# A nanobody against an ATP-cone domain-containing protein

The starting design was a nanobody that lay against the helices of an ATP-cone domain-containing protein from the Microgenomates group, using all three CDRs and part of its framework. The effect of each sequence change was inferred from predicted structures, so neither structures nor outcomes were measured.

Target sequence: MNINVLKKGGSTEPFYKDKITRVITAAGLNPQESGTLSETINQWAQSQQDPIPTNQIRNKVLEELQKINPHVADVFIWYEKSKETASDTGPKDLNP

Starting nanobody: EVQLVESGGGLVQAGGSLRLSCVASGISLSNLILAWYRQPPGNERDWVATIVRDRETYADSVKGRFTVSRDNAKNTLYLQMNSLEPEDTATYYCWDLVRDIWGQGTLVTVSS

Computed backbone of the complex, before any changes:
């Protein structure tokens, strides 16, 4: 089942856990923990009302990161802040 | 328009060293969260290293052998790779996490 994500500008795209995995790994979470966390987010997303606002996904990721590694959570907060001020110039966001 | 261009790849014997460069244009490197990923032939991209603000993190497989650094004056991210092994053979990419922009990649081949 493909749950959709409602982007800040009003568009939607399918939910994918792969970008979550890439971002939190790059933020410093080891790859095994990253896979487990992104699957937790995937399972949580399946229980949400379609479409999921993108900020709810970011909040859930941060909540889970705080439990596992507060230092990585701090990097993720910085990522979120940078995301808020960046123009979207990438070919696809595909979530957070 | 933000662009990332990797360079410095090539053929090297096991035990050797290479330094890769990722030159950013269109934005100042000091405000980027940049990572190195690599894609071995026939495999998925694997995380290698990240630099954010004053923190560097590394995959276990490269820790102690690879060093990431940046030169803000040249708007360039570096990956110094020492004690290269054949398993390090891959196309290396730099990635802007926030904008989800990848460079075109630079091929590193480590021969035994």
């Amino acid at each position: 089942m493909n749950i959709n994500v409602l982007k800040k500008g009003g568009s939607t795209e399918p939910f994918y856990k792969d970008k979550i995995t890439r971002v939190i790994t790059a933020a410093g979470l080891n790859p095994q923990e990253s896979g487990t966390l992104s699957e937790t987010i995937n399972q949580w997303a399946q229980s949400q009302q379609d479409p999921i606002p993108t900020n709810q996904i970011r909040n859930k990721v941060l909540e889970e990161l705080q439990k596992i590694n507060p230092h990585v959570a701090d990097v993720f907060i910085w990522y979120e802040k940078s995301k808020e001020t960046a123009s979207d110039t990438g070919p696809k966001d595909l979530n957070p | 328009e933000v662009q990332l261009v990797e360079s410095g790849g090539g053929l090297v014997q096991a035990g050797g060293s290479l330094r890769l460069s990722c030159v950013a244009s269109g934005i100042s490197l000091s405000n980027l969260i940049l990572a190195w990923y690599r894609q071995p032939p026939g495999n998925e991209r694997d995380w290698v290293a990240t630099i954010v603000r004053d923190r560097e993190t590394y995959a276990d497989s490269v820790k102690g052998r690879f060093t990431v650094s940046r030169d803000n004056a040249k708007n360039t991210l570096y990956l110094q790779m020492n004690s290269l092994e054949p398993e390090d053979t891959a196309t290396y990419y730099c990635w802007d996490l926030v904008r989800d922009i990848w460079g075109q990649g630079t091929l590193v081949t480590v021969s035994s």

Numbering runs sequentially along each chain and follows no antibody scheme. On one target helix, the binder's Trp95 lay against Arg22 and Val23, its Trp47 covered Thr25 and Ala26, and its Tyr37 and Thr50 hydrogen-bonded to the backbone. Its Asp100 formed salt bridges with target Lys19 and Arg22. A second helical stretch, from target His71 to Lys83, met the binder's Ile33, Val52, Arg53, Arg55, Leu97 and Val98. Each step below modified the running best, initially this design, and was compared with it.

Step 1. Ile33→Val in CDR1 and Thr50→Ala in CDR2 were predicted to weaken binding greatly. Ile33 had rested on target Trp78 and Tyr79, while Thr50 had touched target Ala26 and hydrogen-bonded to its backbone. The variant could not be placed with confidence. Shortening one side chain and removing the other's hydroxyl may have loosened the hold on both helices.

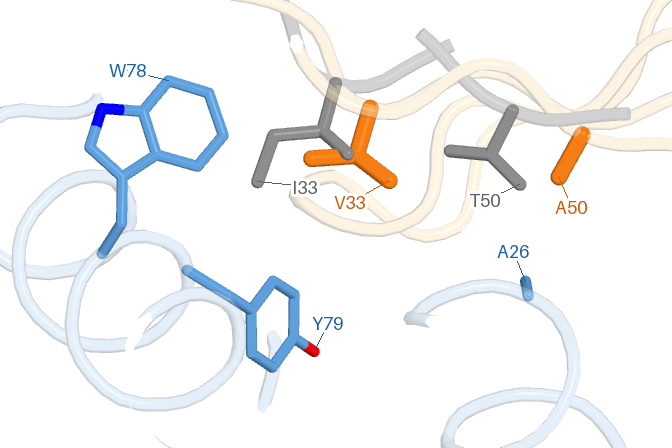
Ile33→Val and Thr50→Ala near Ala26, Trp78 and Tyr79, with old side chains gray, new ones orange and target residues blue. In every panel, a dashed line is a polar contact in that particular model; a bond that most other predictions lack is treated as absent in the text.

Step 2. With Arg53→Lys in CDR2 and Asp100→Glu in CDR3, computed binding fell sharply. Arg53 had lain against target Trp78, and Asp100 had paired with target Lys19 and Arg22. Both charges were preserved, yet no reliable pose emerged. Shape may have mattered, since lysine lacks arginine's flat guanidinium group and glutamate carries its charge farther out.

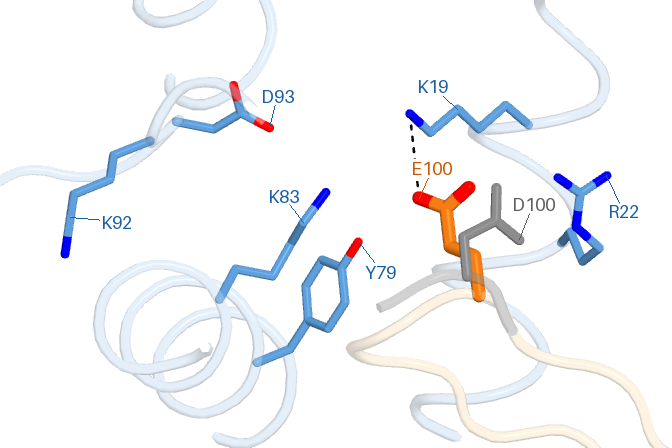
Asp100→Glu near target Lys19 and Arg22.

Step 3. Leu97→Ile and Asp100→Gln, both in CDR3, came out far behind in the prediction. Leu97 had sat between target Ala26 and Tyr79. Isoleucine branches closer to the backbone and might fit there less well, while glutamine cannot form Asp100's salt bridges. With the pose uncertain, neither explanation could be checked.

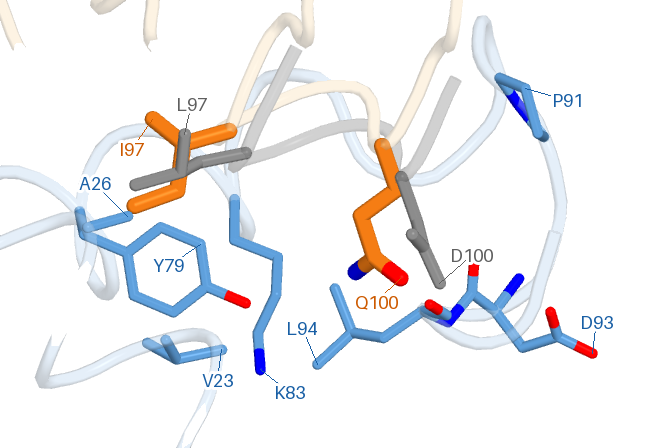
Leu97→Ile and Asp100→Gln near target Val23, Ala26 and Tyr79.

Step 4. Arg55→His, alone in CDR2, lowered computed binding. Histidine still touched target His71 but lost arginine's hydrogen bond to that residue's backbone, probably for lack of reach. Across the interface, the backbone hydrogen bond from binder Val98 to target Lys83 also disappeared.

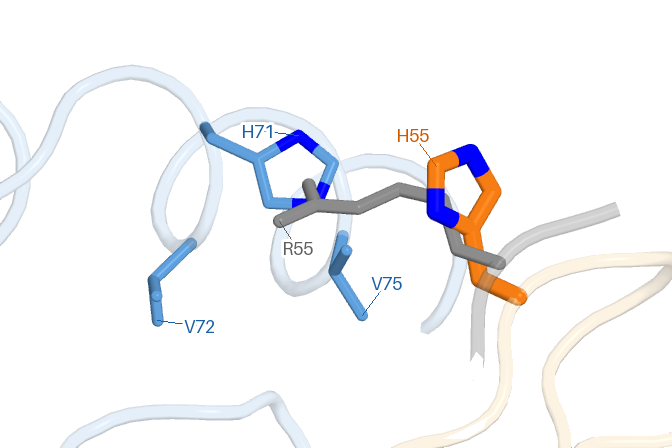
Arg55→His beside target His71 and Val75.

Step 5. Leu32→Ala in CDR1 with Thr57→Asn in CDR2 was predicted to weaken binding. Position 32 had no persistent target contact either way. Thr57 had grazed target Ala26 and Gly28, and asparagine only grazed Ala27, a nonpolar residue with little to offer an amide. The binder also lost the hydrogen bonds from Arg55 to target His71 and from Val98 to target Lys83.

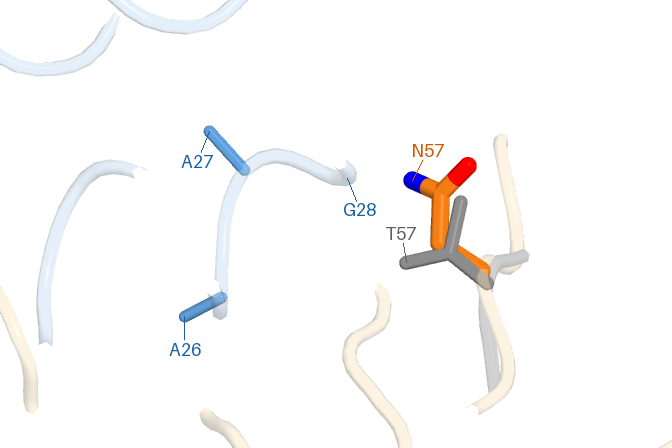
Thr57→Asn near target Ala26, Ala27 and Gly28.

Step 6. Arg53→Val in CDR2 and Leu97→Ser in CDR3 finished behind in the prediction. Valine kept the contact with target Trp78, but Ser97 traded leucine's packing against target Ala26 and Tyr79 for a backbone hydrogen bond to Tyr79. The binder shifted, bringing Ile33 onto target Ala26 in place of Trp47 and losing the same two hydrogen bonds as in step 5. A small polar residue may have filled leucine's space poorly.

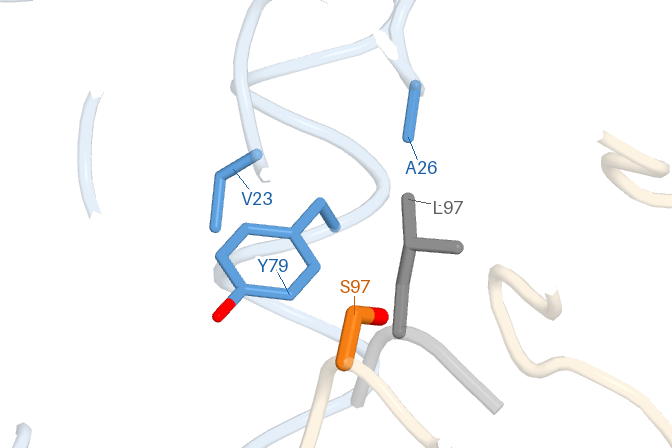
Leu97→Ser among target Val23, Ala26 and Tyr79.

Step 7. Ile33→Met in CDR1, with Val52→Ala and Thr57→Leu in CDR2, was predicted to strengthen binding and became the running best. Met33 kept target Tyr79 and exchanged Trp78 for Ala27 and Val75. Ala52 only brushed target Val75 and Trp78, where valine had packed, but Leu57 settled against Ala27 and Val75, and binder Trp47 reached target Gly28. Better coverage of this nonpolar patch plausibly outweighed the loss of Arg55's hydrogen bond and some packing by binder Leu97 and Val98, though no single substitution can take the credit.

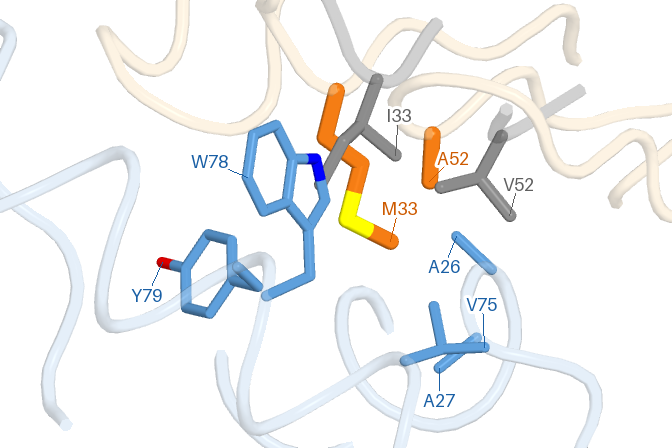
Ile33→Met and Val52→Ala near target Ala27, Val75, Trp78 and Tyr79.

Step 8. Ala35→Ser in CDR1, Arg53→Asn in CDR2 and Asp100→Ser in CDR3 sent computed binding far down, leaving no dependable pose. Ala35 had only skimmed target Ala26, and Arg53 had lain on target Trp78. Asp100 had touched target Leu94 and paired with Lys19. Losing that charge pair was one plausible cause, and the shorter side chain at binder position 53 another.

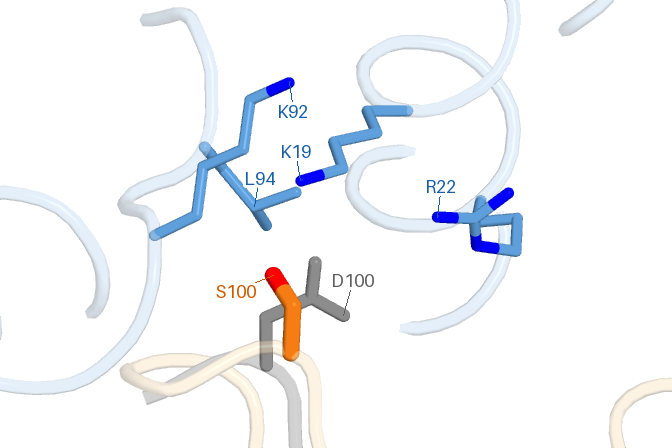
Asp100→Ser near target Lys19 and Arg22, with the variant laid onto the earlier design's pose.

Step 9. Arg99→Gln in CDR3 raised computed binding and was carried forward. Arginine had just brushed target Ala86 and Pro91, and glutamine brushed only Ala86, while binder Leu97 gained contact with target Val23. These small changes hardly explained the gain, although shedding a positive charge near a lysine-rich surface may have helped.

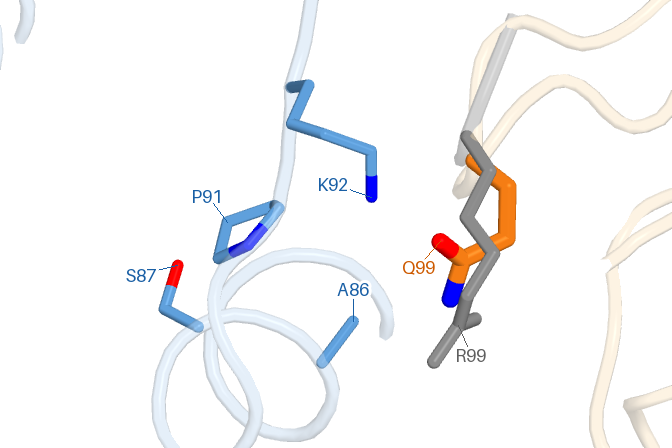
Arg99→Gln near target Ala86 and Pro91.

Step 10. Arg55→Tyr in CDR2 and Val98→Thr in CDR3 came out far behind in the prediction. In the running best, Arg55 had regained its hydrogen bond to the backbone of target His71; tyrosine merely lay against His71 and Val75. Thr98 kept valine's contacts with target Ser82 and Lys83 and added a hydrogen bond to Ser82. Binder Met33 and Asp100 each gained a contact, and Trp47 lost target Gly28. The missing arginine bond echoed step 4, but the contacts did not account for so large a drop.

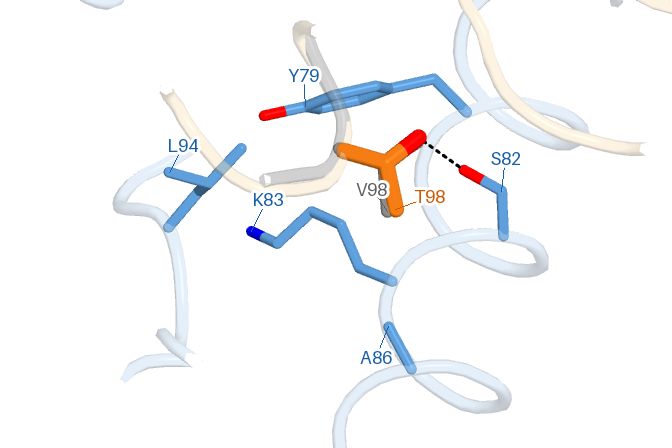
Val98→Thr beside target Ser82 and Lys83.

Step 11. Leu97→Pro, by itself in CDR3, was predicted to weaken binding severely. Leucine had spanned target Val23 and Tyr79, one on each helix, and without it no convincing pose remained. Proline has less reach, lacks a backbone NH and restricts the chain, so it may have both emptied that space and distorted the loop.

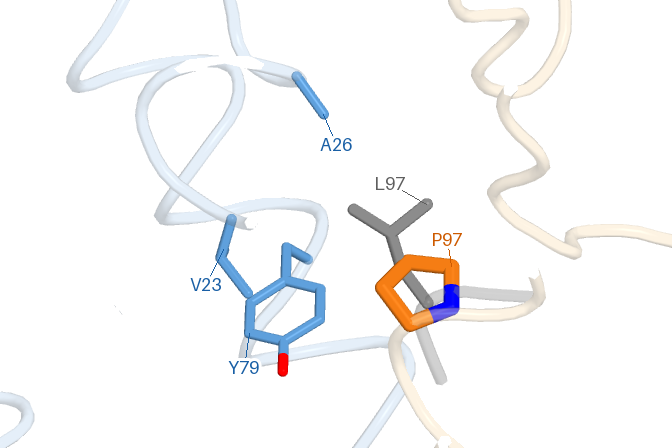
Leu97→Pro near target Val23, Ala26 and Tyr79, with the variant laid onto the earlier design's pose.

Step 12. Computed binding dropped steeply with Trp95→Val and Asp100→His in CDR3. Trp95 had covered target Arg22 and Val23, and Asp100 had paired with target Lys19. The variant's placement was uncertain, but valine offers much less surface than an indole ring, and histidine supplies no negative charge.

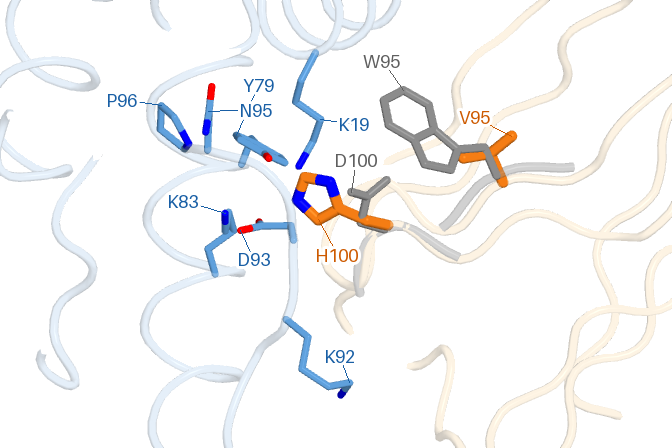
Trp95→Val and Asp100→His with target Lys19 and Tyr79, the variant laid onto the earlier design's pose.

Step 13. Asn31→Gln and Leu32→Ile in CDR1, with Asp100→Leu in CDR3, fell far behind in the prediction and gave no trustworthy pose. Asn31 had only grazed target Trp78 and Ser82, and Leu32 had made no lasting contact. Suspicion therefore fell mainly on putting a hydrocarbon side chain where aspartate had met target Lys19, though that change was not isolated.

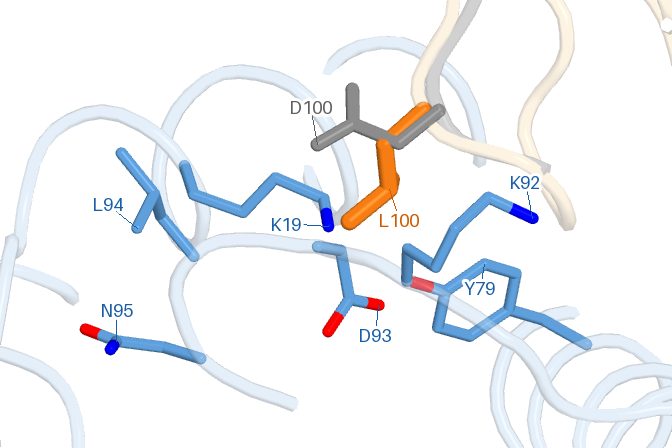
Asp100→Leu near target Lys19, with the variant laid onto the earlier design's pose.

Step 14. Ala52→Gly in CDR2, with Leu97→Pro and Asp100→Ser in CDR3, cut computed binding heavily. The original side chains had met target Trp78, Val23 and Tyr79, and Lys19, respectively, and again the variant could not be placed reliably. Proline alone had caused a large predicted loss in step 11, so this said little about the other two substitutions.

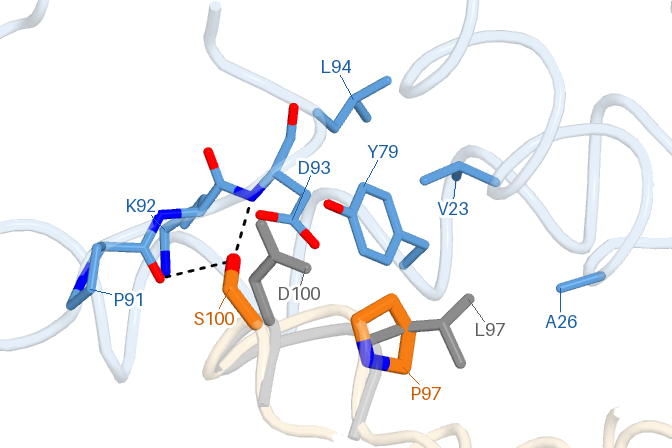
Leu97→Pro and Asp100→Ser near target Val23, Ala26 and Tyr79.

Step 15. Leu29→Val and Leu32→Ala in CDR1 came out ahead in the prediction and joined the running best. Neither position held a steady target contact before or after. Binder Leu97 moved from target Val23 to Ala26, and binder Leu57 lost target Val75, which did not explain the gain. An indirect effect on loop shape was possible. Leu32→Ala had also been part of the predicted loss in step 5, so its own contribution remained unclear.

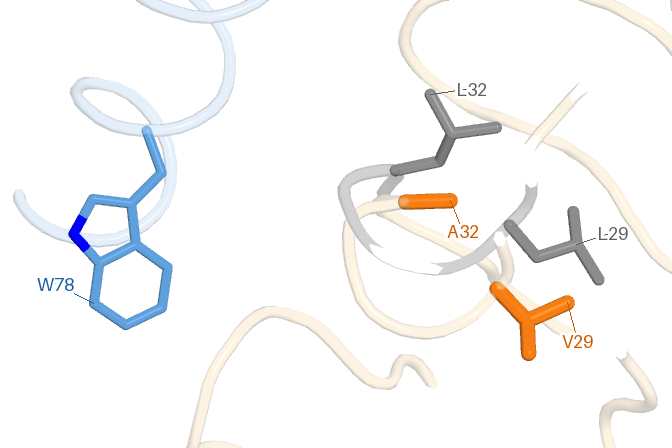
Leu29→Val and Leu32→Ala, shown with target Trp78.

Step 16. Met33→Ile in CDR1, with Arg53→Lys and Leu57→Thr in CDR2, was predicted to weaken binding greatly. Ile33 touched target Trp78 and Tyr79 just as methionine by then did, and Lys53 stayed on Trp78. Thr57, however, only skimmed the patch around target Ala27 where leucine had packed. Binder Arg55 lost contact with target Trp78, Val98 lost its hydrogen bond to Lys83, and Asp100 packed less against Lys19. Reversing two substitutions from step 7 may have loosened the fit, but the lysine could also have contributed.

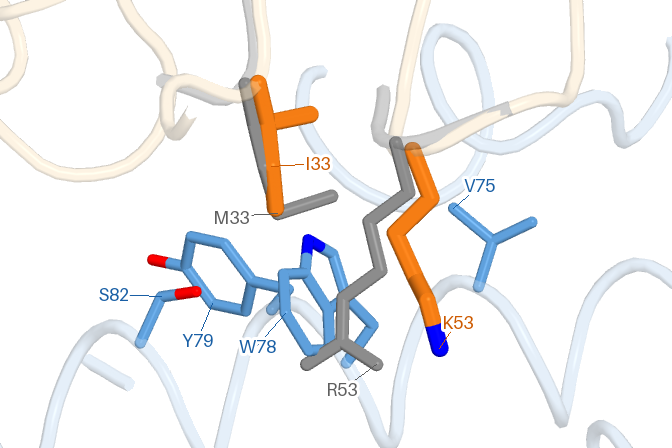
Met33→Ile and Arg53→Lys near target Trp78 and Tyr79.

Step 17. With Thr50→Asp and Arg53→Lys in CDR2, computed binding went far down. Asp50 gave up threonine's packing and hydrogen bond at target Ala26 for a salt bridge with Arg22, and Lys53 left target Trp78 for a backbone hydrogen bond to Tyr79. In the shifted pose, binder Tyr37 lost its bond to target Arg22, Trp47 left Ala26, and Met33 moved from Trp78 to Ala27. The new charge pair apparently did not repay the disruption.

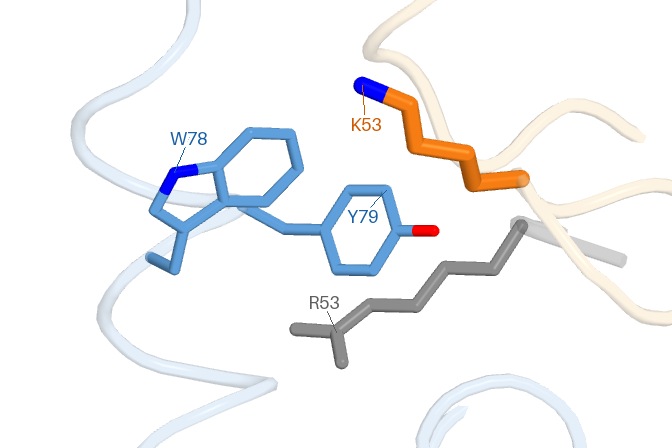
Arg53→Lys near target Trp78 and Tyr79, with the old binder laid onto the new pose.

The best design overall came from step 15 and carried Leu29→Val, Leu32→Ala, Ile33→Met, Val52→Ala, Thr57→Leu and Arg99→Gln. It was predicted to bind far more strongly than the start, with a confidently modelled interface.

Final nanobody: EVQLVESGGGLVQAGGSLRLSCVASGISVSNAMLAWYRQPPGNERDWVATIARDRELYADSVKGRFTVSRDNAKNTLYLQMNSLEPEDTATYYCWDLVQDIWGQGTLVTVSS

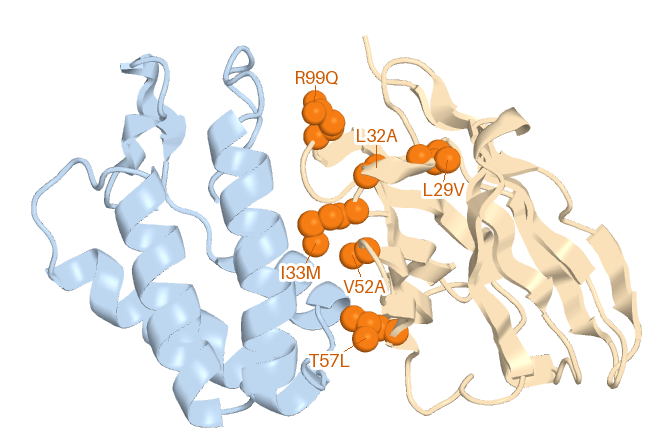
The final complex, with the target pale blue, the binder pale orange and side chains that differ from the start as orange spheres.

For this target, the predictions favored nonpolar coverage of both helices with polar contacts around it. In the final design, binder Met33, Ala52, Arg53, Leu97 and Val98 surrounded target Trp78 and Tyr79, while Trp47, Leu57 and Trp95 covered the stretch from target Arg22 to Gly28. Binder Tyr37 and Thr50 hydrogen-bonded to that helix's backbone. At one edge, the long Arg55 reached the backbone of target His71 and paired with Asp74. At the other, Asp100 paired with target Lys19 and Arg22, despite lying near the like charge of target Asp93.

The clearest preferences, each from a single substitution, were for arginine over histidine at binder position 55, leucine over proline at 97 and glutamine over arginine at 99. The predictions also favored keeping Thr50, Arg53, Trp95 and Asp100, since every variant that replaced one fell behind, though always with other changes present. They disfavored variants that traded nonpolar packing for a new hydrogen bond or salt bridge and shifted the pose in doing so.